Interviewer: The target is a LytR/AlgR family response regulator transcription factor from Pedobacter, possibly just one domain of it.

Target sequence: MNKKQYSCIIIDDDPDFLESMSTYISLIPKLKLIGSYSNHNEVLRDSQGWDQIDFLFLDIRMEVSGIDLARMIRPCFKYLIFHTSYSEFALDAFHVGGDHYLVKPFSISRLIEAVNAVLKRNRESLLPAH

Starting minibinder: SEEQREYEKLVRMFERVLKKYAEALAEVRALAKQGESEEEREAREEQEKLYKAVRKGLKKAKKAGKIDDAARKLMHENAADALTAFSYYMKLRQ

Predicted complex (target, then binder):
Amino acid sequence: MNKKQYSCIIIDDDPDFLESMSTYISLIPKLKLIGSYSNHNEVLRDSQGWDQIDFLFLDIRMEVSGIDLARMIRPCFKYLIFHTSYSEFALDAFHVGGDHYLVKPFSISRLIEAVNAVLKRNRESLLPAH
Amino acid sequence: SEEQREYEKLVRMFERVLKKYAEALAEVRALAKQGESEEEREAREEQEKLYKAVRKGLKKAKKAGKIDDAARKLMHENAADALTAFSYYMKLRQ
Repeated sequence: MNKKQYSCIIIDDDPDFLESMSTYISLIPKLKLIGSYSNHNEVLRDSQGWDQIDFLFLDIRMEVSGIDLARMIRPCFKYLIFHTSYSEFALDAFHVGGDHYLVKPFSISRLIEAVNAVLKRNRESLLPAH
Repeated sequence: SEEQREYEKLVRMFERVLKKYAEALAEVRALAKQGESEEEREAREEQEKLYKAVRKGLKKAKKAGKIDDAARKLMHENAADALTAFSYYMKLRQ
């Protein structure tokens, strides 16, 4: 009856954002953070061992374009949620096919809403209300 | 006038966003003329609503000669949500 936890990976070169996001995910029972990365080379190396990640949370603007990184590791994940400090950088993402887009900073409520929008549209079990 | 320079930068940025989003909406509208499911229509209408909200927010800011932090954040969030709606529409068309 209960659905599995959804595995999550966060990629962002801002350590404060990684810490905040890790905290948010730790408070959401059906999400499990399995990796947190600030360096695209570590992502490329480690992604070879990933076993179909449910959610990738990815910064659009990094030293290497988040859009290009997502394309390189696309087989490794199901759902892509981009996050960015500026909506103008989302302009390059129009045809990439991200499942949801968030503007930093965002509340835990906005994160839950974004994940649930993706889950609902894909007919998966929603994150539990307490 | 550092405040004036920040305001002008934000206005130019949102004008670029609105131009690109108008192009995306035109693409969606062209596809809709070929036939559209109810789910596709809902995504397109959400995109249209959010685009209009950003445009209205910018128009209000230009009339006031400033953008406060709450208005700026809401405009960014509405723009991101419009992009989400667009991406979903395009996914449904595949």

Designer: Every structure here, and every gain, loss or tie, is computed rather than measured.

Interviewer: Rate K73H as positive, negative or null for affinity.

Designer: Positive, the prediction says. Lys73, on the binder's third helix, only grazes the target's Pro105. Histidine rests against that proline and hydrogen-bonds to its backbone, so a compact ring probably suits this loop better than a flexible chain. This mutant becomes the running best.

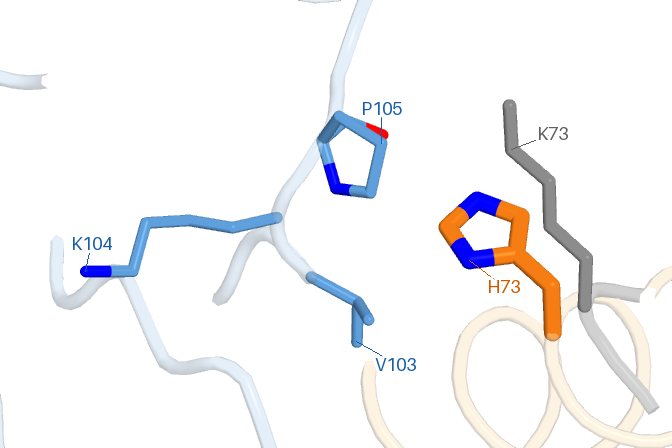
K73H beside the target's Val103, Lys104 and Pro105, with the old side chain gray, the new one orange and target residues blue. Each close-up shows one of several predicted models, with close polar atoms joined by dashes; the description keeps to bonds found in a majority of the models.

Interviewer: Do D81E, L83A and K91L together make a better binder?

Designer: No, a far worse one in the model. On the third helix, Glu81 keeps aspartate's salt bridge to the target's Arg110, while position 91 loses its faint contacts. Shrinking Leu83 removes its packing against the target's Phe94, which the binder's Tyr21 and Ala24 also leave. Lost hydrophobic contact is a plausible cause, though no swap is isolated.

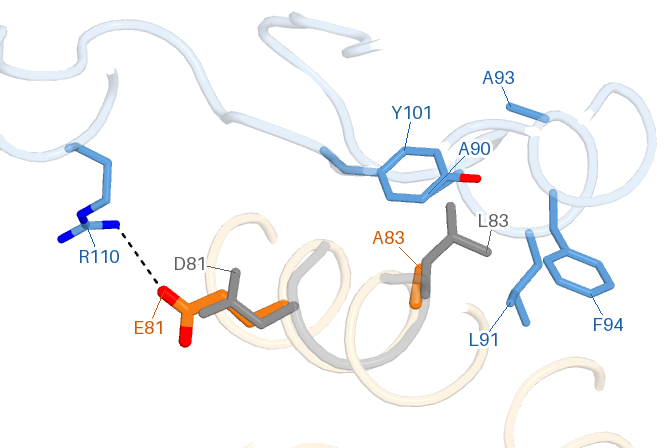
L83A and D81E, with target residues including Phe94, Tyr101 and Arg110.

Interviewer: Is Q34R bad news for binding?

Designer: Neither good nor bad, by prediction. Neither glutamine nor arginine at this first-helix position makes lasting contact with the target. The running best stays.

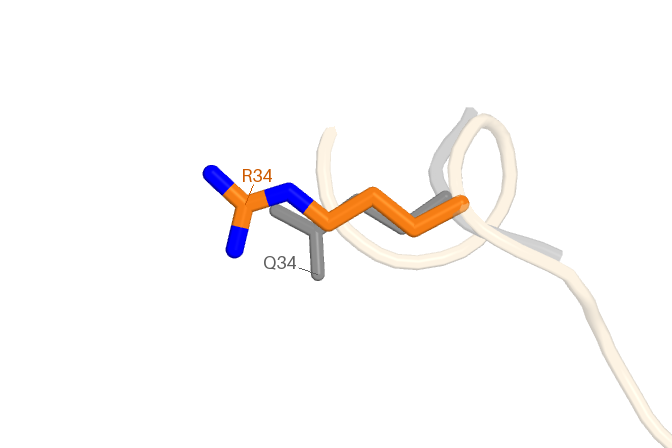
Q34R, with no target residue near enough to draw.

Interviewer: How does the mutant with R16L, V17I and L83D fare against the running best?

Designer: It is predicted to fare far worse, and cannot be reliably placed on the target. Beforehand, the binder's Arg16 and Val17 lie by the target's Leu91, and Leu83 sits against the target's Ala90, Phe94 and Tyr101. Burying a charge in that greasy patch would be costly, so I suspect Asp83, but the other swaps may contribute.

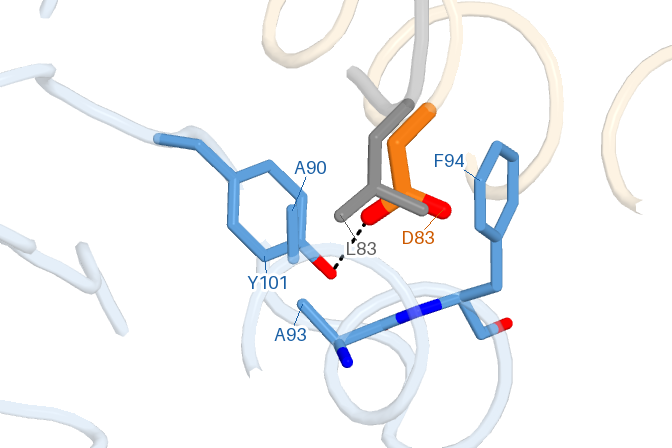
L83D with the target's Ala90, Ala93, Phe94 and Tyr101.

Interviewer: What is your rating for K20Y?

Designer: Negative for predicted affinity. On the first helix, tyrosine leans on the target's Leu91 and Phe94 just as lysine does, so the contacts don't explain the drop.

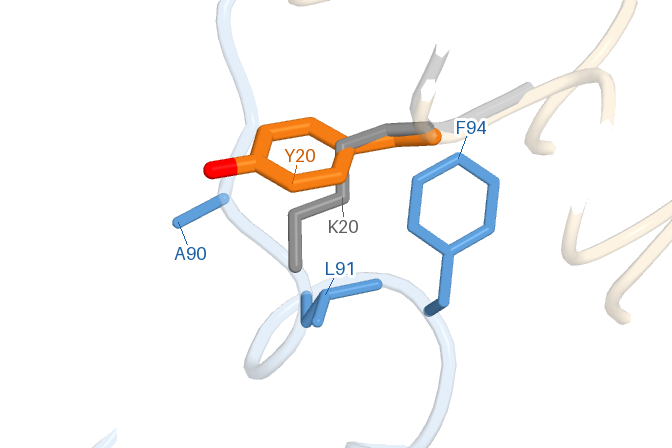
K20Y with the target's Ala90, Leu91 and Phe94.

Interviewer: Do A80Y, L83I and Y88A improve the binder?

Designer: No, it is computed to be worse. Tyr80 reaches beyond alanine's partner, the target's Tyr101, to Thr84, Phe89, Val103 and the Ala90 backbone. But Ile83 leaves Tyr101, Ala88 gives up most of tyrosine's contact with the target's Arg121, and the binder's Thr84 loses its hydrogen bond to the Tyr101 backbone. The bulk at 80 may displace the helix, though the blame could be shared.

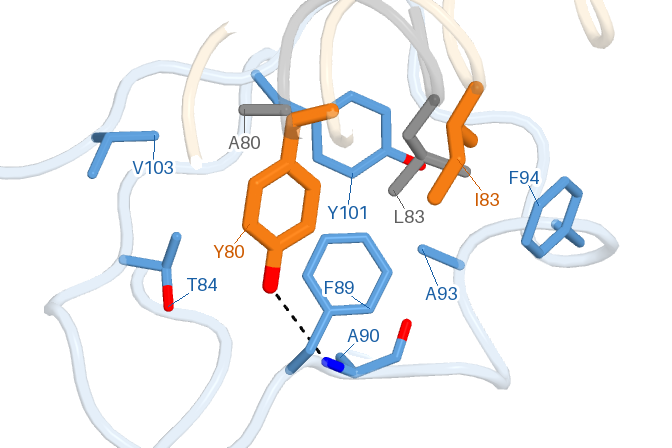
A80Y and L83I, with target residues including Phe89, Phe94 and Tyr101.

Interviewer: Are Y21L, R72F and H76G bad news for binding?

Designer: No, good news in the prediction. Leu21 keeps tyrosine's contact with the target's Phe94, and Phe72 settles against the target's Tyr86, where arginine had no stable partner. Gly76 surrenders histidine's packing and its hydrogen bonds to the target's Ser87, but the binder's first helix now brings Leu10 onto Tyr86 and Ser87, and Met13 onto Phe89. Glycine may make room for that loop, though I can't credit one swap. All three enter the running best.

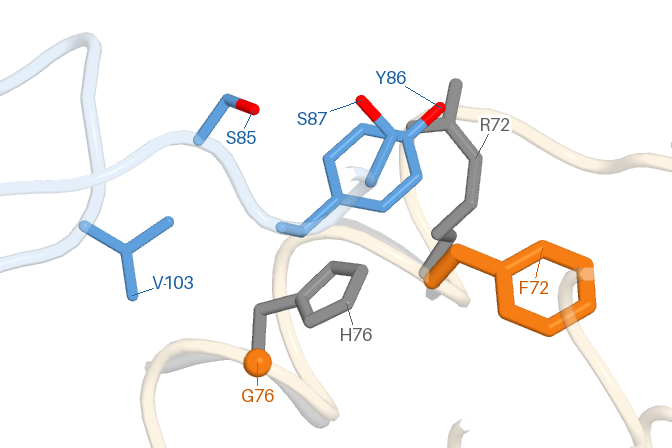
H76G and R72F with the target's Ser85, Tyr86, Ser87 and Val103.

Interviewer: How does the L74K, A82F and L83I mutant compare?

Designer: About equally, in the model. Position 74 stays clear of the target. Phe82 reaches the target's Phe94, which alanine doesn't, and Ile83 adds Phe89 to leucine's partners. The extra contact brings no evident gain, and the running best stands.

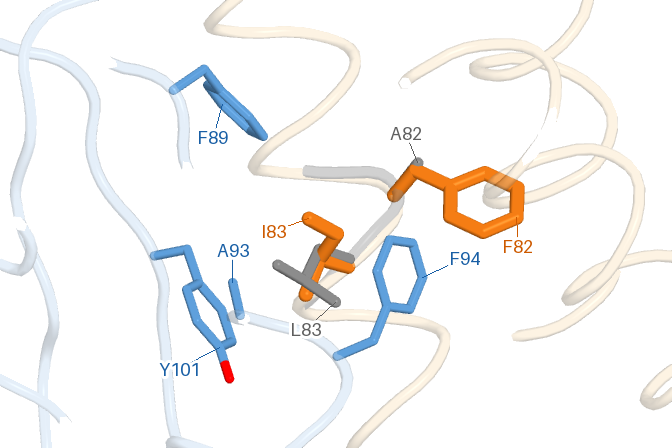
L83I and A82F with the target's Phe89, Ala93, Phe94 and Tyr101.

Interviewer: Positive, negative or null for F86Y?

Designer: Null, most likely, as computed. The binder's Phe86 lies against the target's His95, whereas tyrosine only brushes Phe94. That suggests the His95 contact is dispensable. The swap isn't kept.

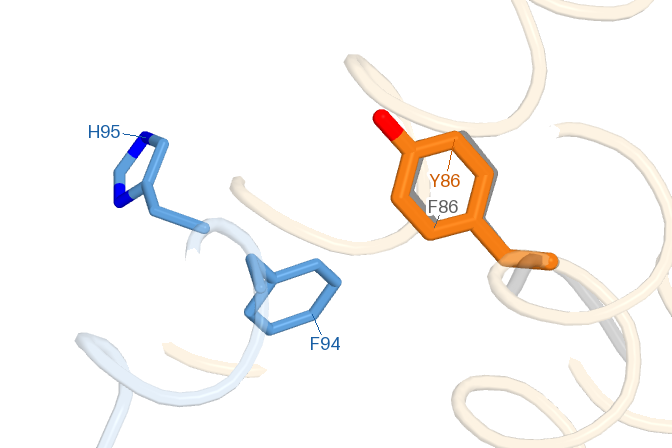
F86Y with the target's Phe94 and His95.

Interviewer: Does L21H make a better binder?

Designer: No, a far worse one by prediction, with no trustworthy bound arrangement. Leucine here, like tyrosine before it, presses on the target's Phe94. Histidine is more polar than either and probably suits that hydrophobic contact poorly.

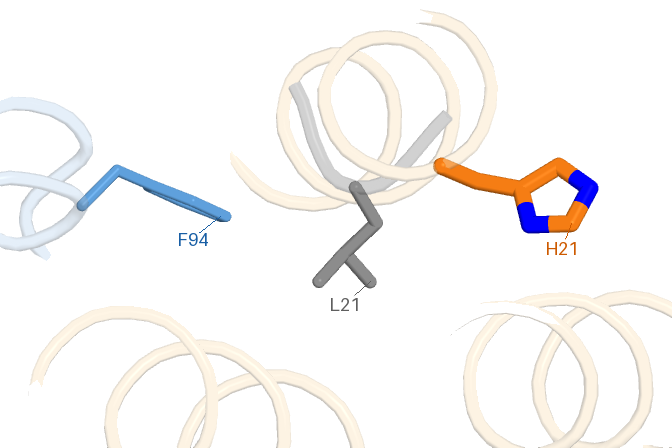
L21H, laid onto the earlier design's pose, with the target's Phe94.

Interviewer: Is G76V bad news for binding?

Designer: Yes, very bad news in the model. Glycine skims the target's Tyr86, Phe89 and Val103. Valine sits firmly on Val103, but the first helix changes partners: the binder's Leu10, Met13 and Arg16 leave the target's Ser87, Phe89 and Leu91, and other contacts form. Histidine fitted an earlier arrangement, but this one seems to need the space glycine leaves.

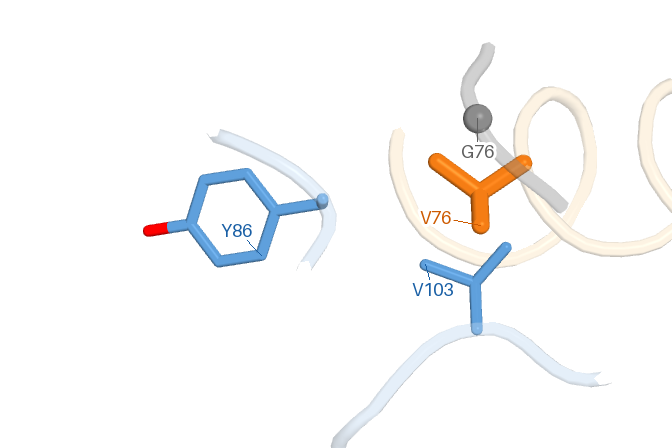
G76V with the target's Tyr86 and Val103.

Interviewer: How does A80W fare against the running best?

Designer: Far worse, computationally. Alanine tucks against the target's Phe89 and Tyr101. Tryptophan also reaches the target's Ile60, Thr84 and Ala93, while the binder's Leu83 loses Ala93. Together with the Tyr80 mutant, this suggests a site too tight for large rings.

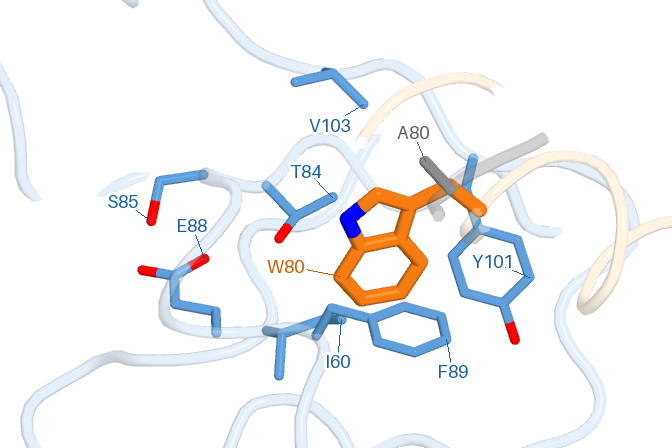
A80W, with target residues including Ile60, Thr84, Phe89 and Tyr101.

Interviewer: Rate K20A, A82F and L83I together.

Designer: Negative for modelled binding. Ala20 retains lysine's contact with the target's Phe94, Phe82 joins it there, and Ile83 again adds the target's Phe89. The binder's Arg16 comes off the target's Leu91. The last two swaps appeared in a neutral mutant, which points tentatively to K20A or the combination.

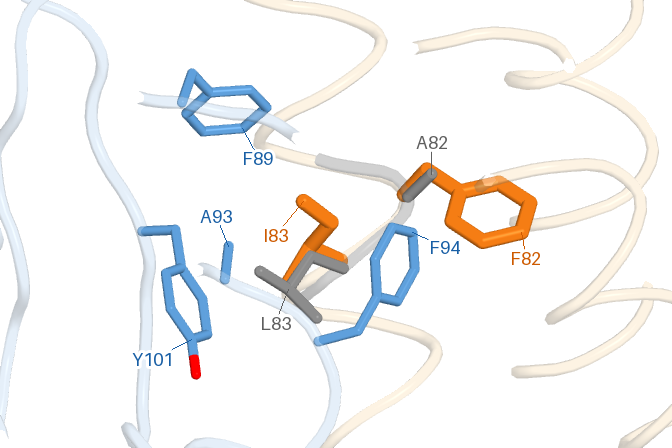
L83I and A82F with the target's Phe89, Ala93, Phe94 and Tyr101.

Interviewer: Does D81W improve the binder?

Designer: No, it is predicted to weaken it. Tryptophan trades aspartate's salt bridge with the target's Arg110 for packing on His100, and the binder's Thr84 loses its hydrogen bond to the target's Tyr101 backbone. The binder's Glu77 takes over Arg110 and His73 bonds to the target's Val103 backbone, but apparently neither makes up the loss.

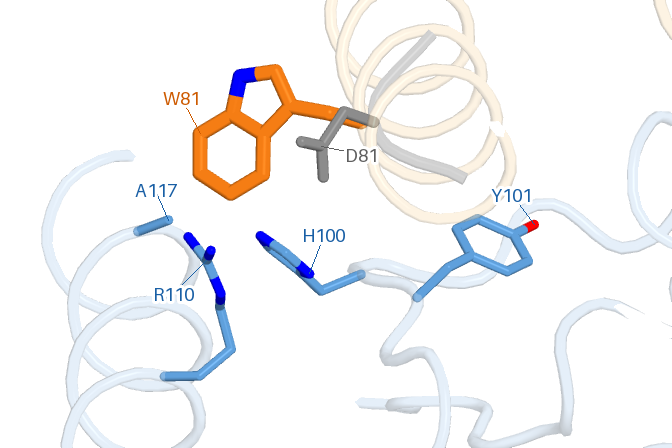
D81W with the target's His100, Tyr101, Arg110 and Ala117.

Interviewer: Are K20A, I67F and L83I bad news for binding?

Designer: Neither good nor bad, the model says. Ala20 and Ile83 behave as before, and the binder's Arg16 again leaves the target's Leu91. Phe67, in a binder loop, just reaches the target's Tyr86, unlike isoleucine. So K20A need not be harmful in every combination. The running best stays.

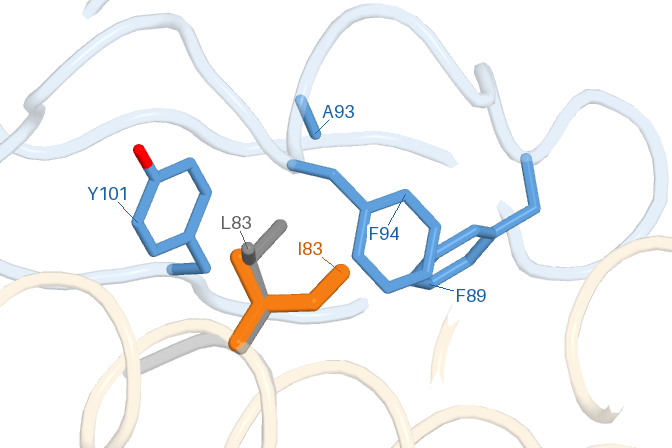
L83I with the target's Phe89, Ala93, Phe94 and Tyr101.

Interviewer: How does the D69E, H73Y and A85L mutant fare?

Designer: About equally, as predicted. Glu69 loses aspartate's hydrogen bond to the target's Tyr86. Tyr73, like histidine, lies against Tyr86 and bonds to the target's backbone, now at Val103 and Pro105 instead of Lys104 and Pro105. Leu85 gains a glancing contact with the target's Arg121, and the binder's Glu77 pairs with Arg110. Gains and losses may cancel, and nothing is carried forward.

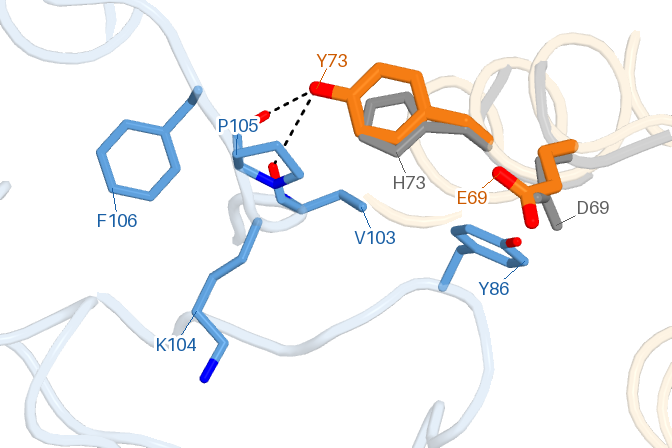
H73Y and D69E, with target residues including Tyr86, Val103, Lys104 and Pro105.

Interviewer: Which design is best overall?

Designer: The one carrying Y21L, R72F, K73H and H76G. It is predicted to bind far better than the start, with a confidently modelled interface.

Final sequence: SEEQREYEKLVRMFERVLKKLAEALAEVRALAKQGESEEEREAREEQEKLYKAVRKGLKKAKKAGKIDDAAFHLMGENAADALTAFSYYMKLRQ

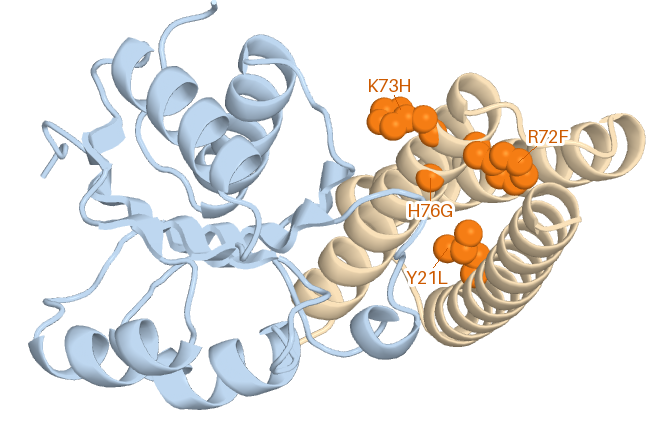
The final complex, target pale blue and binder pale orange, with side chains that differ from the start as orange spheres.

Interviewer: What does this target want from a binder?

Designer: The predictions favor hydrophobic side chains around the target's Phe89, Phe94 and Tyr101: leucine at binder position 21, and leucine or perhaps isoleucine at 83. They favor very small residues at 76 and 80, apparently letting both helices sit close. The target's Tyr86 is covered by the binder's Leu10, Phe14, Phe72 and His73, and position 73 seems to suit a ring that can hydrogen-bond to the backbone around the target's Pro105. The binder's Asp81 is worth keeping opposite Arg110, as is its Thr84 bond to the Tyr101 backbone.

They disfavor histidine at 21, tyrosine at 20, valine at 76, large rings at 80, tryptophan at 81 and, less certainly, alanine or aspartate at 83. Touching more of the target does not by itself improve predicted binding.